The target is COBF protein.

Target sequence: MLNALWSKPESERVGTPLLVMLHGYGSDENSMATRFAAMPPSFTCAAIRGPFDMDQMYGWFLLDYFLNNDFADVVTAANKVFAWLDAEMATFNFSSVSLLGHSQGMGMASTLLRLRPDYFAAVVGLSGFVLDNDLLAALEPLKSKKPFFWARDEADLVINPDAVEFTKEWLAQNTLLNEELYEGMGHPTGAAALIDASSFLTVHLPFKPTS

Starting minibinder sequence: SEEAFRKRLKEVKEVHKKLLKEIDKLAAKAELVSDSDLKKESKDLVKLVKKVIPQLFKWFEEGHIDVNLLYLLLKNLVERVKSKKAEAEEEIAN

Computed backbone of the complex, before any changes:
């Protein structure tokens, strides 16, 4: 099972909407857990740890994925996330599942969406990208377009410009896209982007709880 | 359970056969399409799906994906091929 940090104790998770939060390369679940307070209070947030141990920091897949014809690390990570999701759904019966990913965590979040689009209600991508892959392209166009909030800074130098261009085209054609540019944010995620992501997640809840 | 795994594996074999049949149907329809863009798209999808099927089975055999995910992905490929085939059939009929 993947390691996870939770915004709510177990007694408060049942039947709530779930937000799964995925960190970037060379990071860990704590980087996402620091953002729990910015997320809508109705959500149960789970910050999960990537399966690759890189000397006490973690990741989802290798950064050189454009150089490989083998997507094995990405699909292995995706399979582990789905196994974790299925187990947590069986325990807590979450009312919906949404994703938030930072950097390569957005690469994972968009991949999870593309593999099982009906599993997810909405996706937030922060300073990240969508992966270009033949298997994923073979499954498209998706049967249903999901709400996708993409926050970025045009001046972000960490994300390859070709990846940004592919991401922009893919999101425009395959999702209900809200793209927002945040001048001066850089690769990290700023408070304005998190406030807007929180509002986006609230608006796209499929059913609002009465309590 | 071992019983659920063997049932799913049987379903994988059946959906794989279905996928190969649907690919052949799309390839045949693509020859009848007059619109050059739709014809190219249909032929390109046939080539792409034929390329990714052995990769899915390799990933399964090497333990990167489980039998449930393999089944789901093959089902999704069937639906994608059928959707393109329906576009081709509609163009041919009009």
């Amino acid at each position: 099972m993947l390691n996870a940090l939770w915004s709510k104790p177990e007694s408060e998770r049942v039947g709530t909407p779930l937000l799964v939060m995925l960190h970037g390369y060379g990071s860990d679940e704590n980087s996402m857990a620091t953002r729990f307070a910015a997320m809508p209070p109705s959500f149960t947030c789970a910050a999960i740890r990537g399966p690759f141990d890189m000397d006490q920091m973690y990741g989802w897949f290798l950064l050189d994925y454009f150089l490989n014809n083998d997507f094995a690390d990405v699909v292995t990570a995706a399979n582990k996330v789905f196994a974790w999701l299925d187990a947590e759904m069986a325990t807590f019966n979450f009312s919906s599942v949404s994703l938030l990913g930072h950097s390569q965590g957005m690469g994972m979040a968009s991949t999870l969406l593309r593999l099982r689009p009906d599993y997810f209600a909405a996706v937030v991508g922060l300073s990240g990208f969508v992966l270009d892959n033949d298997l994923l392209a073979a499954l498209e166009p998706l049967k249903s377009k999901k709400p996708f909030f993409w926050a970025r800074d045009e001046a972000d130098l960490v994300i390859n410009p070709d990846a940004v261009e592919f991401t922009k085209e893919w999101l425009a054609q395959n999702t209900l896209l809200n793209e927002e540019l945040y001048e001066g944010m850089g690769h990290p995620t700023g408070a304005a982007a998190l406030i807007d992501a929180s509002s986006f997640l609230t608006v796209h809840l499929p059913f609002k709880p009465t309590s | 359970s071992e019983e659920a795994f063997r049932k799913r594996l049987k379903e994988v074999k059946e959906v794989h056969k279905k996928l190969l049949k649907e690919i052949d149907k799309l390839a045949a329809k693509a020859e009848l399409v007059s619109d050059s863009d739709l014809k190219k798209e249909s032929k390109d999808l046939v080539k792409l799906v034929k390329k990714v099927i052995p990769q899915l089975f390799k990933w399964f055999e090497e333990g990167h994906i489980d039998v449930n995910l393999l089944y789901l992905l093959l089902k999704n490929l069937v639906e994608r091929v059928k959707s393109k085939k329906a576009e081709a059939e509609e163009e041919i009929a009009n």

All structures and binding effects described here come from computation, and none has been measured.

What happens when a mutant changes binder leucine 48 to arginine? Binding is predicted to stay about the same, so the starting design remains the running best. From the binder's second helix, leucine rests against target Asp134 and Ala138, whereas arginine lies against Ala137 and Ala138. The hydrocarbon stem of arginine can probably stand in for leucine on this patch of small side chains.

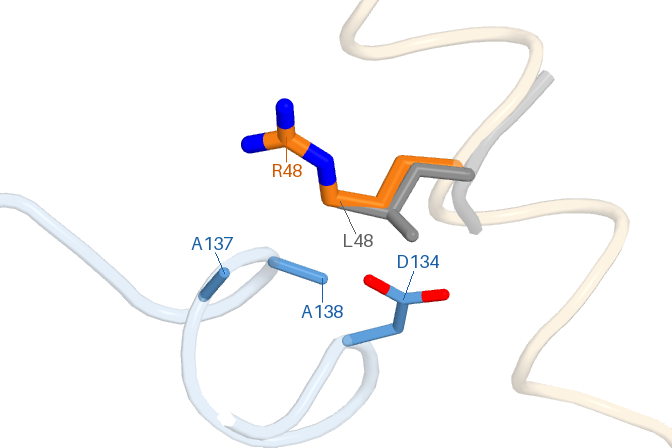
Binder leucine 48 to arginine, with the old side chain in gray, the new one in orange, and target Asp134, Ala137 and Ala138 in blue. These views use one predicted model apiece and draw its polar contacts as dashes; the description keeps to bonds found in a majority of the models.

How does changing binder leucine 48 to asparagine compare? This edit is predicted to impair binding and is dropped. Asparagine gives up leucine's contacts with target Asp134 and Ala138 and finds no lasting partner of its own. Its short, polar side chain seems to lack the nonpolar surface that both leucine and arginine can offer.

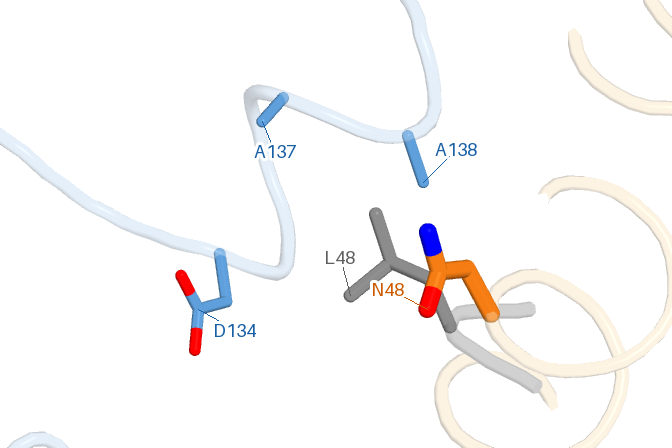
Binder leucine 48 to asparagine, beside target Asp134, Ala137 and Ala138.

What does changing leucine 72 to isoleucine do in the binder's third helix? It is predicted to improve binding, and this mutant becomes the running best. Both side chains lean on target Arg116, while elsewhere binder Leu48 loses touch with target Asp134. Isoleucine branches closer to the backbone and may fit the arginine's stem better, but the contacts alone do not explain the gain.

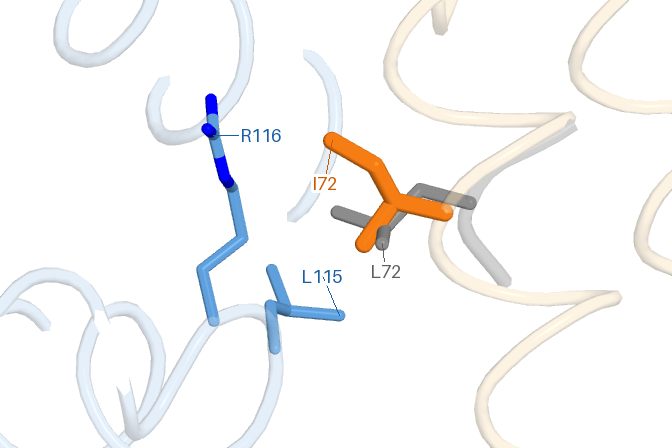
Binder leucine 72 to isoleucine, near target Leu115 and Arg116.

In the loop between the binder's second and third helices, what follows from changing aspartate 66 to leucine? Predicted binding is greatly impaired, so aspartate stays. Either residue forms a backbone hydrogen bond with target Asn79, but only aspartate also nestles against it. Aspartate often stabilizes turns and the starts of helices, so leucine may disturb the loop's shape as well as removing that contact.

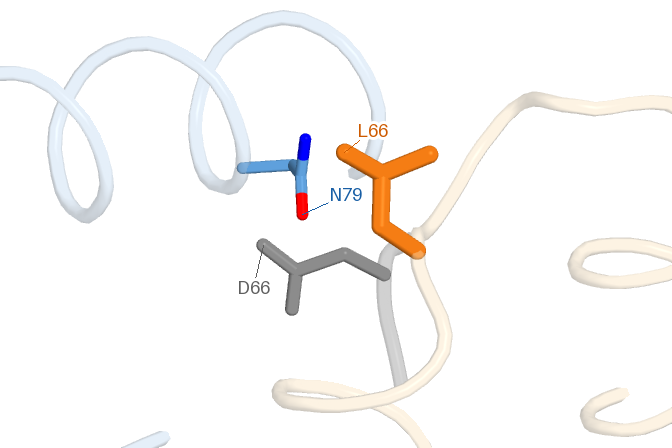
Binder aspartate 66 to leucine, next to target Asn79.

What if the binder takes two edits together, leucine 77 to valine and arginine 80 to methionine? The pair is predicted to leave binding essentially unchanged, and neither is kept. Leucine sits against target Ala138 and Leu139, while the shorter valine only grazes Leu139. Methionine trades arginine's hydrogen bond to the backbone of target Glu140 for contact with Ala138. Farther off, binder Gln55, Lys58 and Trp59 engage target Asp70, and binder Val52 leaves target Leu135. These gains and losses may offset each other.

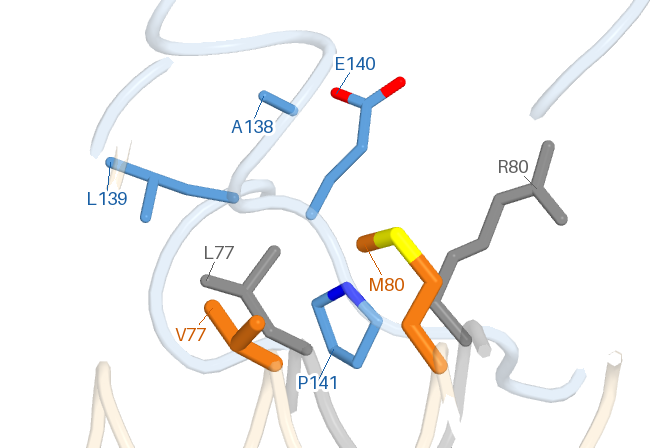
Binder leucine 77 to valine and arginine 80 to methionine, with target Ala138, Leu139, Glu140 and Pro141.

How does the binder respond to changing isoleucine 72 to glutamine? The edit is predicted to impair binding, and the running best keeps isoleucine. Glutamine still meets target Arg116, so a change of partner is not the cause. A branched hydrocarbon may simply cover the arginine's stem better than a flexible, polar amide does.

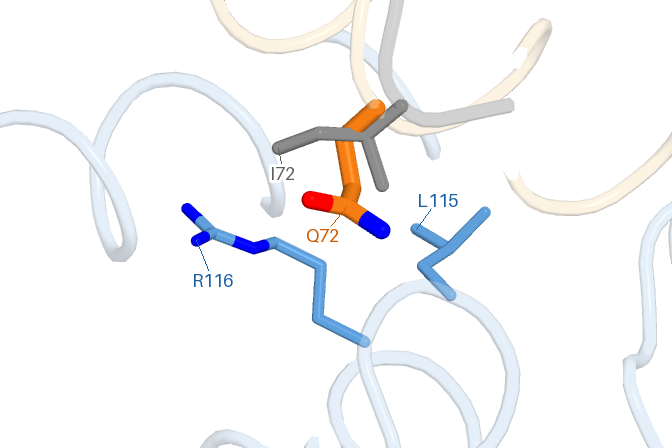
Binder isoleucine 72 to glutamine, near target Leu115 and Arg116.

What comes of changing binder histidine 64 to isoleucine along with leucine 69 to tyrosine? Together they are predicted to impair binding severely, and both are discarded. In the running best, binder His64 touches target Ala72 and hydrogen bonds to Thr76, while binder Leu69 lies against target Asn79, Phe82 and Arg116. The mutant cannot be placed reliably on the target, so its contacts are unknown. Losing histidine's hydrogen bond or burying tyrosine's hydroxyl could be costly, but neither edit can be singled out.

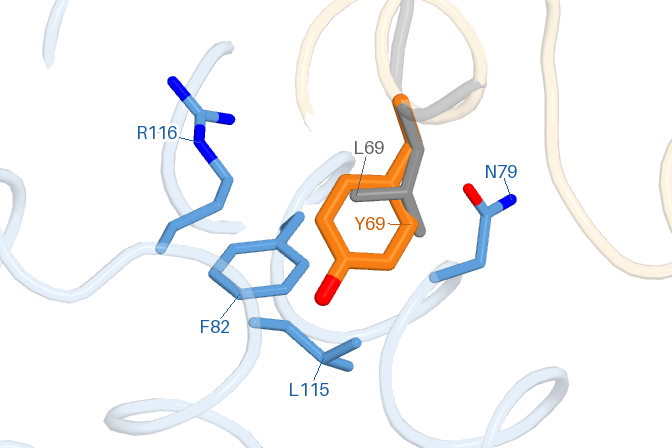
Binder leucine 69 to tyrosine, with the mutant overlaid on the earlier design's pose beside target Asn79, Phe82, Leu115 and Arg116.

And what of changing binder leucine 69 to phenylalanine, on its own? This is predicted to improve binding greatly, making it the new running best. The ring, on the third helix, keeps target Asn79 and Phe82 as partners and exchanges Arg116 for Ala78. It plausibly fills the space beside the aromatic Phe82 more fully than leucine, without a hydroxyl to satisfy. Other contacts shift too: binder Trp59 and Asn76 reach target Leu139, while binder Val52 and Leu73 part from target Leu135 and Leu115, respectively.

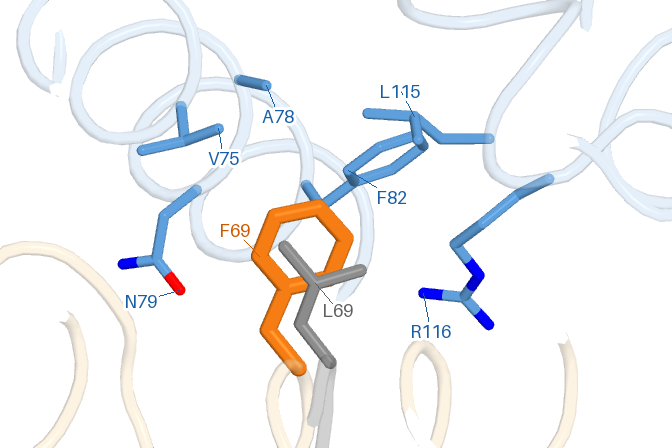
Binder leucine 69 to phenylalanine, among target Val75, Ala78, Asn79, Phe82, Leu115 and Arg116.

How does a mutant fare that changes binder tryptophan 59 to leucine and isoleucine 65 to phenylalanine? Binding is predicted to be heavily impaired, so the running best stands. Tryptophan, on the second helix, spans target Phe71, Val75, Leu135 and Leu139, whereas leucine reaches only Ala72. In the loop, phenylalanine keeps isoleucine's contacts with target Val75 and Asn79, but neighboring binder Asp66 loses its backbone hydrogen bond to target Asn79. An uncovered hydrophobic patch and a disturbed loop are both plausible causes, and this mutant cannot separate them.

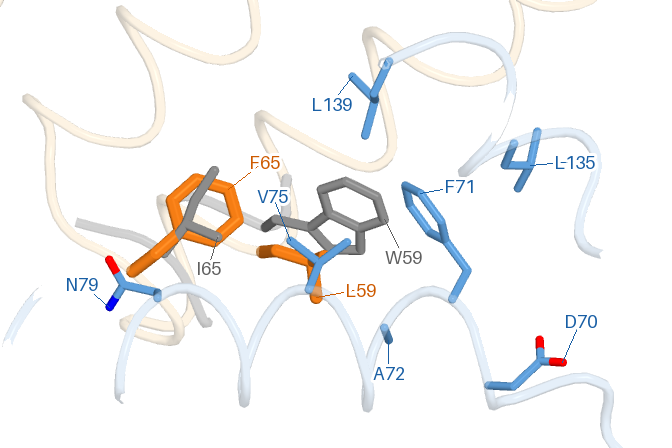
Binder tryptophan 59 to leucine and isoleucine 65 to phenylalanine, with target Phe71, Ala72, Val75, Asn79, Leu135 and Leu139.

What is the effect of changing binder arginine 80 to lysine? Predicted binding holds about level, and arginine is retained. In the running best, arginine hydrogen bonds to the backbone of target Ala137 and Ala138 and rests against Ala138 and Leu142. Lysine loses that packing but keeps the hydrogen bonds and also reaches the backbone of target Glu140. Either long, positively charged donor appears to suit these carbonyls.

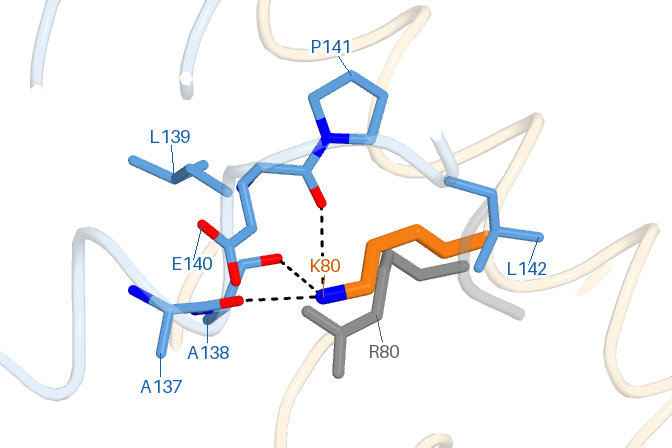
Binder arginine 80 to lysine, along target Ala137 through Leu142.

Back on the second helix, what does changing binder leucine 48 to phenylalanine bring? It is predicted to impair binding and is set aside. Leucine now touches only target Ala138, while phenylalanine also meets Asp134 and Leu135. The wider contact does not account for the loss, though a rigid ring may fit here less comfortably than leucine or the flexible arginine.

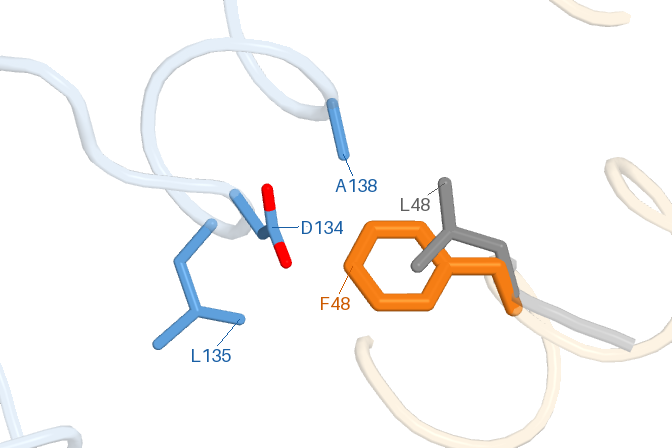
Binder leucine 48 to phenylalanine, beside target Asp134, Leu135 and Ala138.

What happens in the third helix on changing binder asparagine 76 to tyrosine? The edit is predicted to impair binding sharply and is not carried forward. Asparagine hydrogen bonds to the backbone of target Leu115 and Leu139 and touches Pro141, but tyrosine only leans on Arg116. Meanwhile, binder Leu48 and Lys51 gain contact with target Asp134, and binder Val52, Leu56 and Trp59 withdraw from target Leu139. The bulky ring probably cannot reproduce the polar bridge between the two stretches of target backbone.

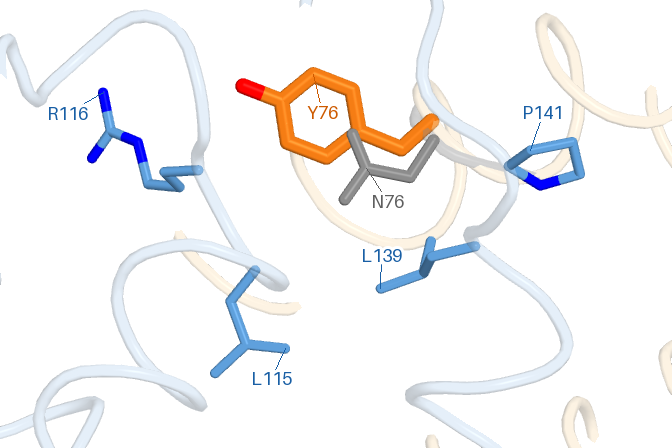
Binder asparagine 76 to tyrosine, among target Leu115, Arg116, Leu139 and Pro141.

Where does changing histidine 64 to arginine, in the loop, leave the binder? Little difference in binding is predicted, so histidine remains. Arginine preserves the contact with target Ala72 and the hydrogen bond to Thr76, adding a hydrogen bond to the Ala72 backbone and a salt bridge with target Asp73. The cost of taking these charges out of water may cancel the benefit.

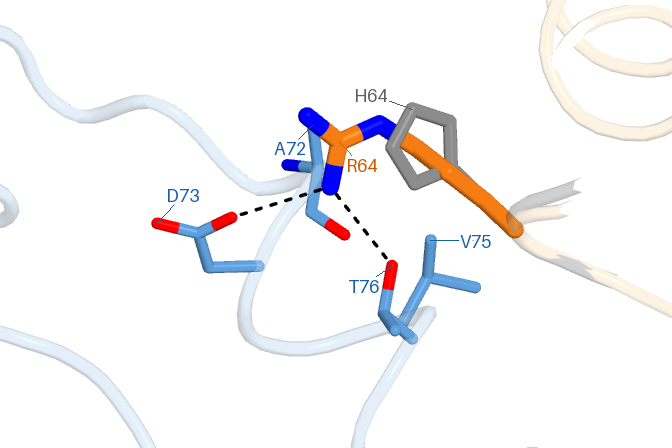
Binder histidine 64 to arginine, near target Ala72, Asp73, Val75 and Thr76.

What results from changing valine 52 to glutamate in the binder's second helix? Predicted binding is impaired, and valine stays. Valine touches target Leu139, whereas glutamate lies against Leu135. Binder Leu56 and Trp59 also lose target Leu139, and the salt bridge from binder Glu79 to target Lys143 breaks. A carboxylate is probably a poor match for these leucines, particularly with target Asp134 nearby.

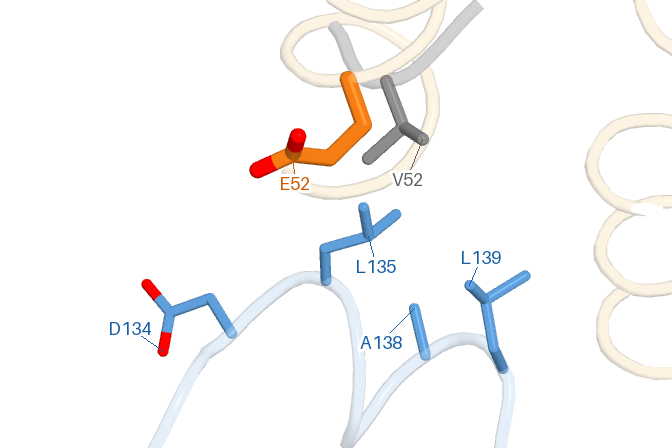
Binder valine 52 to glutamate, with target Asp134, Leu135, Ala138 and Leu139.

How does the binder fare on changing asparagine 76 to arginine together with lysine 84 to glutamine? The pair is predicted to improve binding, and both edits join the running best. Arginine keeps the hydrogen bonds to the backbone of target Leu115 and Leu139, extends them to the Arg114 backbone, and lies against Pro117 and Leu139 in place of Pro141. Binder residue 84 has no persistent target contact in either form, so arginine is the likelier contributor, although no mutant isolates it. The second helix's contacts shift just as they do with tyrosine at binder position 76, which suggests that the backbone hydrogen bonds distinguish the two outcomes.

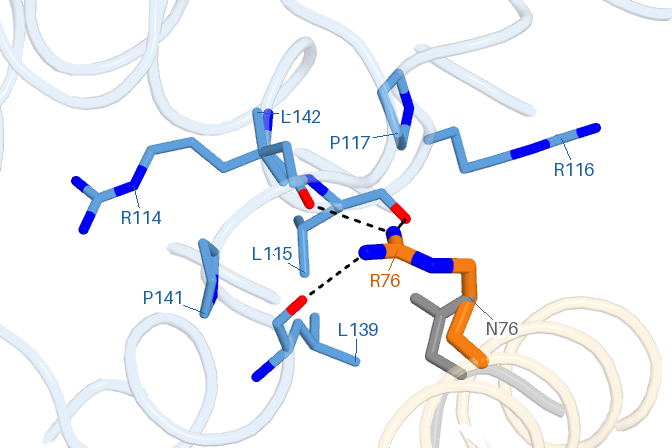
Binder asparagine 76 to arginine, among target Arg114, Leu115, Pro117, Leu139 and Pro141.

This mutant is the best design overall and is predicted to bind far better than the start. It carries leucine 69 to phenylalanine, leucine 72 to isoleucine, asparagine 76 to arginine and lysine 84 to glutamine.

Final sequence: SEEAFRKRLKEVKEVHKKLLKEIDKLAAKAELVSDSDLKKESKDLVKLVKKVIPQLFKWFEEGHIDVNFLYILLKRLVERVKSQKAEAEEEIAN

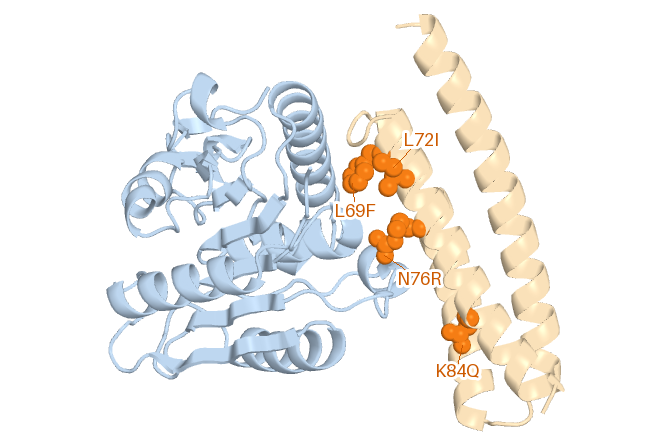
The whole final complex, with the target in pale blue, the binder in pale orange and the side chains that differ from the start as orange spheres.

Against this target, the predictions favor a hydrophobic center built on two binder aromatics: Trp59 over target Phe71, Ala72, Val75 and Leu135, and Phe69 against target Ala78, Asn79, Phe82 and Leu115. Around them, they favor aliphatic side chains, with binder Ile72 on target Arg116, and binder Leu48 and Val52 along the target helix that carries Asp134 to Ala138.

The favored polar residues are a donor at binder position 76 that bridges the backbones of target Leu115 and Leu139, arginine in the best design, and binder Asp66 beside target Asn79. Other binder positions look more forgiving: 64 accepts histidine or arginine, and 80 accepts arginine or lysine.

In the binder, the predictions argue against asparagine or phenylalanine at 48, glutamate at 52, leucine at 66, glutamine at 72 and tyrosine at 76. They also disfavor Leu59 with Phe65, and Ile64 with Tyr69, each judged only as a pair. Above all, they favor side chains whose shape and polarity match the local surface, since extra contacts alone do not reliably improve predicted binding.